The target was a leucine-rich repeat domain-containing protein from a Candidatus Lokiarchaeota archaeon, or possibly one domain of it: MSDIKFVEYKGVKYKILSDPDHMDFLNLSGLDIEDITDVKNLEKVKNLKSLILKDNRITKIAGLGNLMDLEYLILNGNNIRKIEGLDKLKS

The starting design was a 92-residue minibinder: DLISRVVDDMERLAREGKIGVPNTVDYPLKDGYTLRLILMPLKEGLFQLTIELIEPSGKIKLPITADTTEPAEVAKQFAEQLRKHDYVIPND

Co-folded model of the target and the binder:
Amino acid sequence: MSDIKFVEYKGVKYKILSDPDHMDFLNLSGLDIEDITDVKNLEKVKNLKSLILKDNRITKIAGLGNLMDLEYLILNGNNIRKIEGLDKLKS
Amino acid sequence: DLISRVVDDMERLAREGKIGVPNTVDYPLKDGYTLRLILMPLKEGLFQLTIELIEPSGKIKLPITADTTEPAEVAKQFAEQLRKHDYVIPND
Repeated sequence: MSDIKFVEYKGVKYKILSDPDHMDFLNLSGLDIEDITDVKNLEKVKNLKSLILKDNRITKIAGLGNLMDLEYLILNGNNIRKIEGLDKLKS
Repeated sequence: DLISRVVDDMERLAREGKIGVPNTVDYPLKDGYTLRLILMPLKEGLFQLTIELIEPSGKIKLPITADTTEPAEVAKQFAEQLRKHDYVIPND
């Protein structure tokens, strides 16, 4: 049994969606996000396969430590300059 | 070493690459893994960098696609994470 899952940014809820070709994906494009850690509940999502953060203001990849099953991370339209918190690469 | 080669290659591709044309470089790692970097200039001073850690099976572990004005620095930091986590050939 799966619960309906969402994340929250600036008081707006965004639903994790499933399609036949992927288990779960989340599209947070175009929200003027500067810091991935400001997205509430993101670290609590299990089995997320695709995270789309296109066209935001993100400069650092961080806060993704619990997303061990992530298969795609899309950050086009940002300006990434720093990578942190990839401690999960070995596992 | 790996990190020096990564920086030199990304600086060269940033200098010599053509807008809209992806350029791929593969780096062998420990135990049959491969680091694949794909750099595509988007406009003057802006690049799309795709980072793929390829398992010996050919499966891509955690692909990252990001735009950056500093592709050599971003690639360097990823390679440093790989070294930290024992992916890099010991004499590399």

The site centred on the target's Y72–I74 strand and the loops that follow it, out to the end of the chain. The binder's fourth strand lay alongside it, pairing backbone to backbone with target L73, L75 and I80, while the binder's second helix covered the stretch from target R81 to K90. All structures here were generated by computer, and every effect on binding was predicted from them rather than measured. Each trial edited the best design so far, the parent, and was compared with it.

The first trial tried H85->L, and predicted binding rose. In the binder's second helix, H85 had rested against target D87 and K90. The leucine retained only D87, but binder L53 and L62 now reached target L89, and L62 also met target M68. A nonpolar residue here may have helped a hydrophobic cluster close around L89. This variant became the parent.

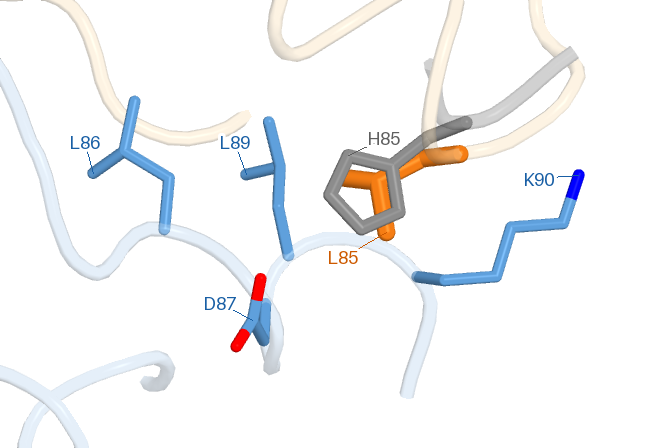
H85->L beside target L86, D87, L89 and K90, with the old side chain in gray, the new one in orange and target residues in blue. Only one of the repeated predictions is pictured each time, with dashes for its possible hydrogen bonds; the text counts only contacts that most of the models share.

Incorporating A66->G, in the fourth strand, was not expected to alter affinity. The alanine's methyl group had touched target I80, whereas glycine only grazed target L75 and N76. That small contact apparently contributed little, and the parent stayed.

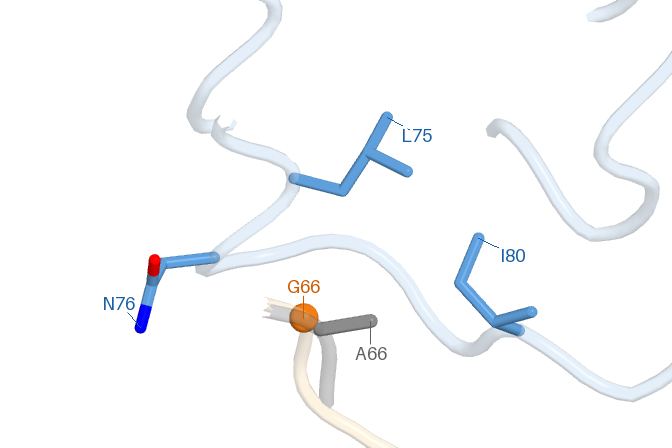
A66->G with target L75, N76 and I80.

In silico, the L82->I variant's affinity declined relative to the parent. L82, in the second helix, had only brushed target L89, yet with isoleucine the complex could not be modelled reliably. So faint a contact hardly explains the loss. Isoleucine branches close to the backbone, which may have disturbed the helix or its fit within the binder.

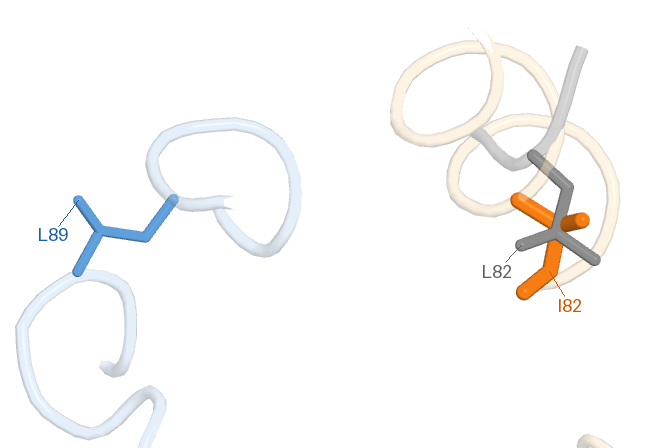
L82->I near target L89.

The model said I64->S weakened the interface. From the fourth strand, I64 had nestled against target I61 and L73, and the serine variant gave no dependable bound structure. A small hydroxyl-bearing side chain probably left those hydrophobic residues poorly covered. The isoleucine was retained.

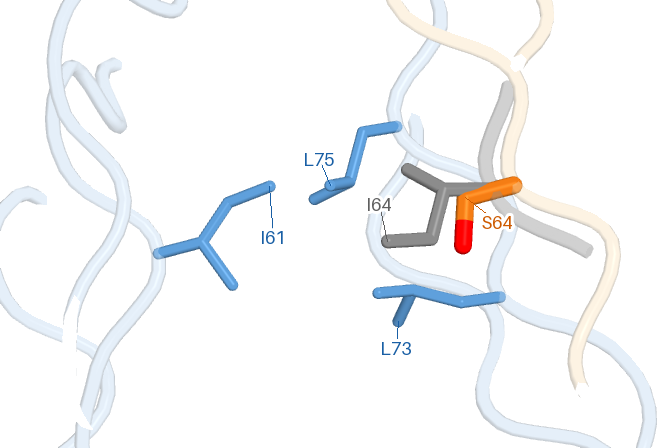
I64->S facing target I61, L73 and L75.

With T65->N, one position along, computed binding held steady. The asparagine preserved the threonine's backbone hydrogen bonds to target L73 and L75 and added a hydrogen bond to target N76. Meanwhile, binder L53 lost touch with target L89, and binder L62 with target M68. Gain and loss may have cancelled, and an exposed hydrogen bond often earns little because water offers the same. The edit was not adopted.

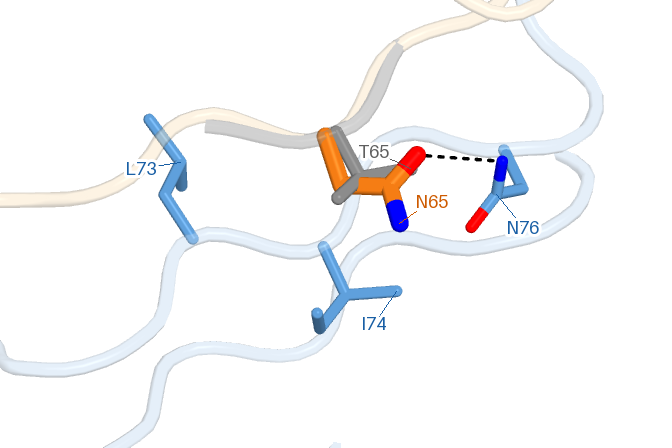
T65->N alongside target L73, I74 and N76.

Incorporating T65->I was predicted to boost affinity. The backbone pairing with target L73 and L75 again survived, and this side chain also leaned against target I74. Isoleucine shares threonine's strand-friendly branching but replaces the hydroxyl with hydrocarbon, which plausibly suited that nonpolar neighbour. The parent now carried H85->L/T65->I.

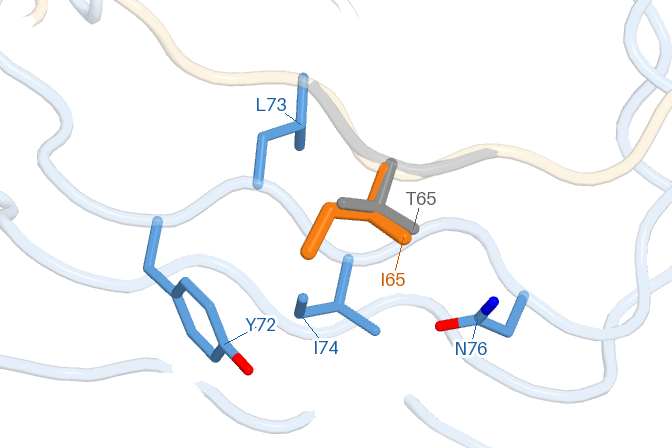
T65->I with target Y72, L73, I74 and N76.

For I64->L, modelled affinity fell below the parent's. Leucine touched target I61 and L73 just as isoleucine had, so the contacts did not account for the drop. Taken with the serine result, it suggested that this strand position needed isoleucine's shape as well as its hydrophobicity, and I64 remained.

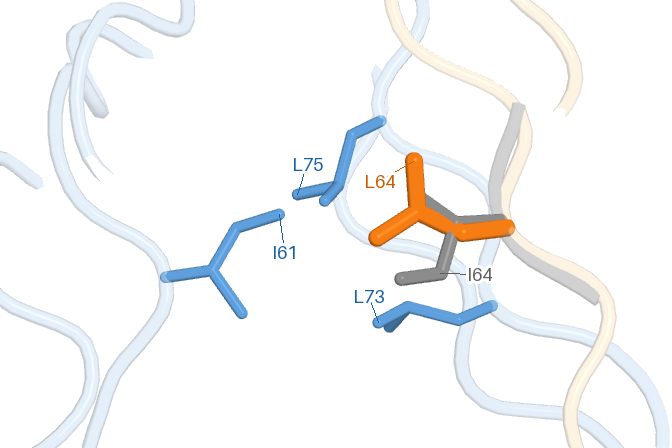
I64->L against target I61, L73 and L75.

According to the model, A66->K greatly weakened the interface. Where alanine had sat against target I80, lysine left the binder without a trustworthy placement. Removing the side chain had been harmless, but a long, charged one may have been forced into nonpolar surroundings, where shedding its water would be costly. The edit was discarded.

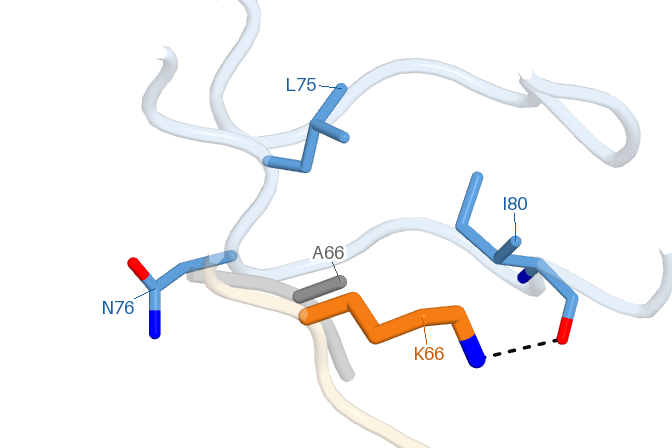
A66->K among target L75, N76 and I80.

The next trial tried Q77->E, in the second helix, and binding dropped in the prediction. The glutamine had hydrogen-bonded to the backbone of target R81 and I83 while lying against K82. Glutamate traded all this for a salt bridge with K82. Unlike an amide, a carboxylate cannot donate a hydrogen bond to a backbone carbonyl, and an exposed charge pair was apparently poor compensation. Q77 stayed.

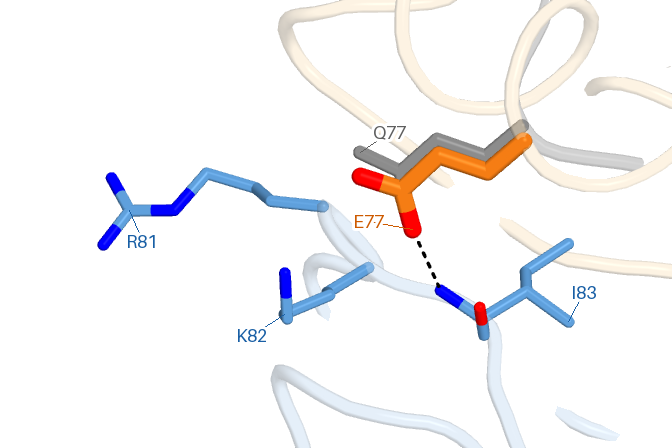
Q77->E beside target R81, K82 and I83.

Incorporating D67->E was expected to reduce affinity. At the end of the fourth strand, D67 had hydrogen-bonded to target N76, to the backbone of G77 and, through its own backbone, to I80. Glutamate kept the G77 and I80 bonds and still touched N76, but no longer hydrogen-bonded to it; binder Q48 did so instead. The extra methylene probably made for a poorer fit to this loop, and the aspartate was kept.

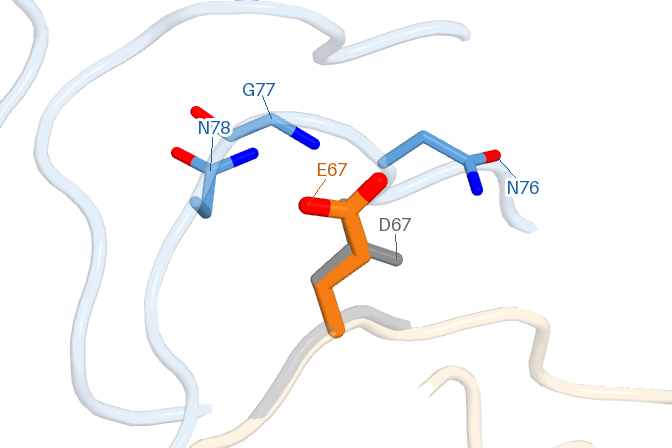
D67->E at the loop formed by target N76, G77 and N78.

In silico, the L62->W variant's affinity fell far below the parent's. L62, in the fourth strand, had fitted among target M68, L70 and L89. Tryptophan spread across M68 and L70 through L73 and hydrogen-bonded to the L70 backbone, but gave up L89. Its binder neighbours suffered too: K61 lost target L89, P63 lost target E71, and I64 lost target I61. The large ring seemed to gain its own contacts by displacing the strand, and it was rejected.

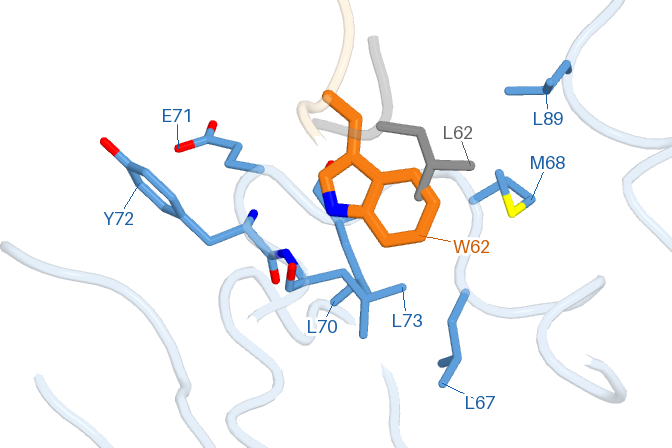
L62->W amid target M68, L70, E71, Y72, L73 and L89.

The model said Q77->K weakened the interface severely. The glutamine's hydrogen bonds to the target backbone disappeared, as did its contact with K82, and lysine made only glancing contact with target I83. Its positive charge near target R81 and K82 may explain why it fared worse than glutamate. The parent was unchanged.

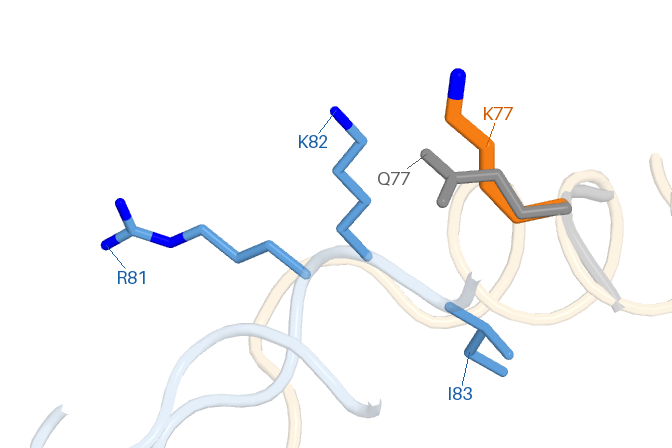
Q77->K near target R81, K82 and I83.

With F78->N, predicted binding dropped sharply. From the second helix, the phenylalanine ring had covered target I83 and L86, and with asparagine no convincing complex emerged. A short polar amide could presumably neither fill the space nor shield those hydrophobic side chains, so F78 was retained.

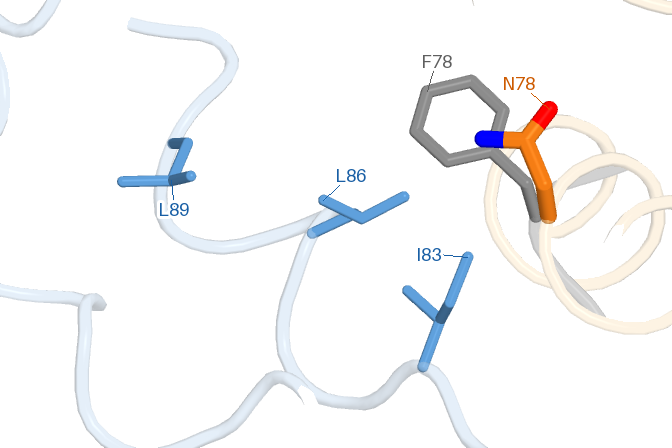
F78->N opposite target I83, L86 and L89.

Incorporating P63->R was predicted to boost affinity greatly. In the fourth strand, proline had touched target E71 and Y72 and paired with the backbone of L73. Arginine kept the Y72 contact and the L73 pairing, and added backbone pairing with E71. Proline lacks a backbone NH, so replacing it probably let the sheet extend. Binder K59 also formed a salt bridge with E71, and binder L62 shifted from target L70 to E71. There were losses, as binder I64 left target I61 and binder Q77 gave up its bond to the R81 backbone. The parent became H85->L/T65->I/P63->R.

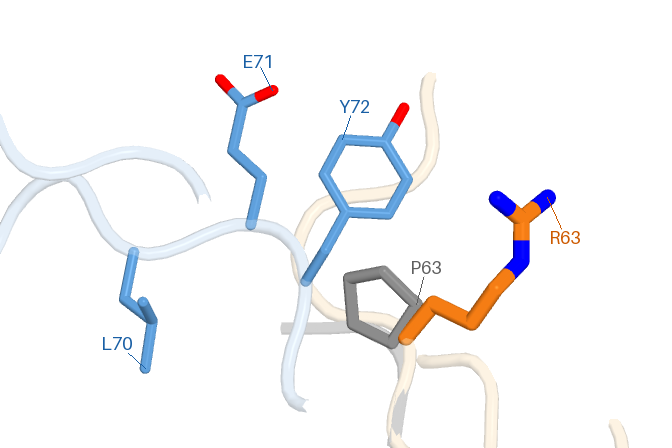
P63->R next to target L70, E71 and Y72.

The A66->L variant's computed affinity was on par with that new parent. Leucine touched target I80 as alanine had, and binder L53 picked up contact with target L89. Since both glycine and leucine were tolerated, the earlier trouble with lysine more likely came from its charge or reach than from bulk alone. The alanine stayed.

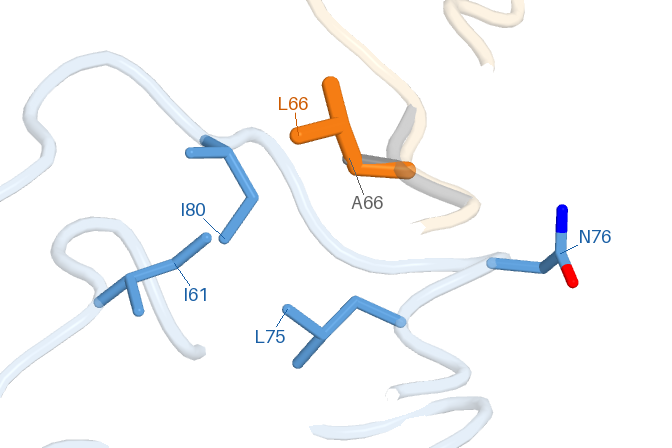
A66->L with target I61, L75, N76 and I80.

In the model, F78->Y left the strength of the interface intact. Tyrosine covered target I83 and L86, as phenylalanine had, and reached L89 as well. Set against the asparagine result, this suggested that the large ring was what mattered, with the hydroxyl accommodated but unrewarded. The edit was not carried forward.

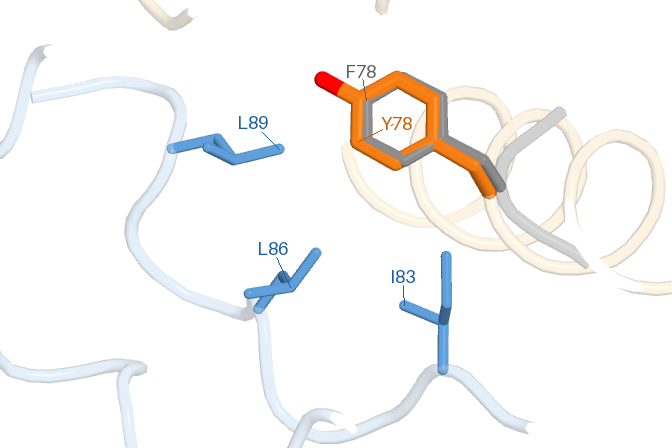
F78->Y over target I83, L86 and L89.

Another trial tried Q77->V, and modelled binding dropped. In this parent, the glutamine lay against target K82 and hydrogen-bonded to the backbone of I83. Valine offered only a nonpolar contact with I83. Glutamate, lysine and valine had each lost the bonding to the target backbone, which pointed to the neutral amide as the useful feature. Q77 remained.

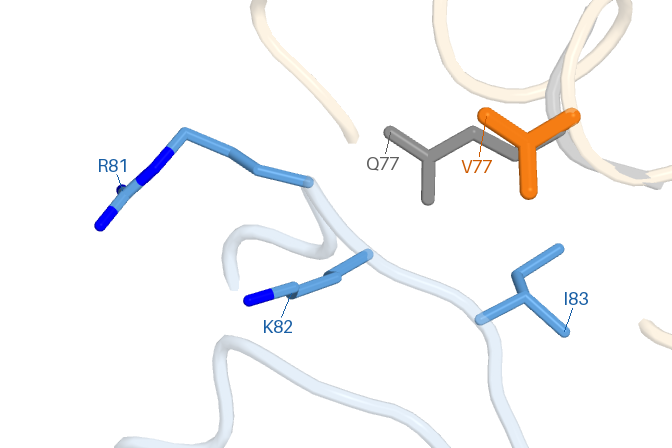
Q77->V by target R81, K82 and I83.

Incorporating E70->D was expected to make no real difference to affinity. In the loop after the fourth strand, E70 had rested against target R81, whereas the shorter aspartate made no lasting contact with the target. That contact thus seemed dispensable, and the parent stood.

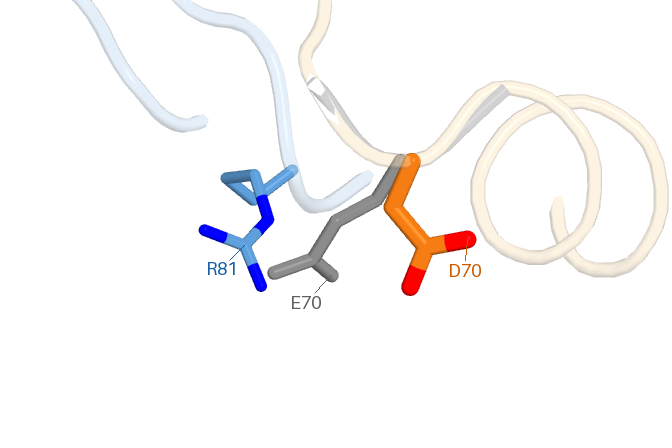
E70->D near target R81.

In silico, the I65->V variant's affinity matched the parent's. Valine maintained both the backbone pairing with target L73 and L75 and the contact with I74. A branched, nonpolar side chain appeared sufficient, with or without isoleucine's extra carbon, and the parent kept I65.

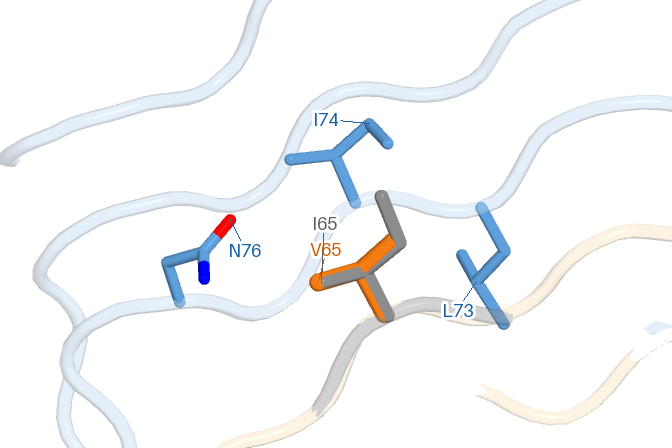
I65->V alongside target L73, I74 and N76.

The best design overall therefore carried P63->R/T65->I/H85->L. It was predicted to bind far better than the starting design, and its interface was modelled with confidence.

Its sequence was: DLISRVVDDMERLAREGKIGVPNTVDYPLKDGYTLRLILMPLKEGLFQLTIELIEPSGKIKLRIIADTTEPAEVAKQFAEQLRKLDYVIPND

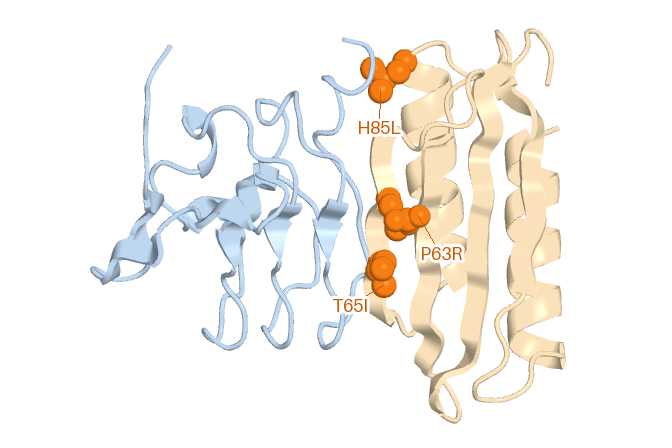
The whole final complex, with the target in pale blue, the binder in pale orange and the side chains that differ from the start as orange spheres.

So what did this target want? The predictions favored, above all, a binder strand that paired with the target's backbone at E71, L73, L75 and I80. At binder position 63, that meant arginine over proline, probably for its backbone NH, although no other replacement was tested to separate that from its charge. Along the strand, they favored leucine at 62, isoleucine at 64 against target L73, isoleucine or valine at 65 against target I74, and the short aspartate at 67 by target N76 and G77. Position 66 accepted glycine, alanine or leucine, and loop position 70 accepted either acidic residue.

On the binder's helix, the predictions favored glutamine at 77 to bond with the target backbone, an aromatic ring at 78 over target I83 and L86, and leucines at 82 and 85 near target L89. They disfavored small polar residues at 64 and 78, lysine at 66, tryptophan at 62, and a charged residue or valine at 77. Even conservative swaps at 64, 67 and 82 carried a predicted cost, and an added contact or salt bridge was no assurance of a gain when it displaced ones already there.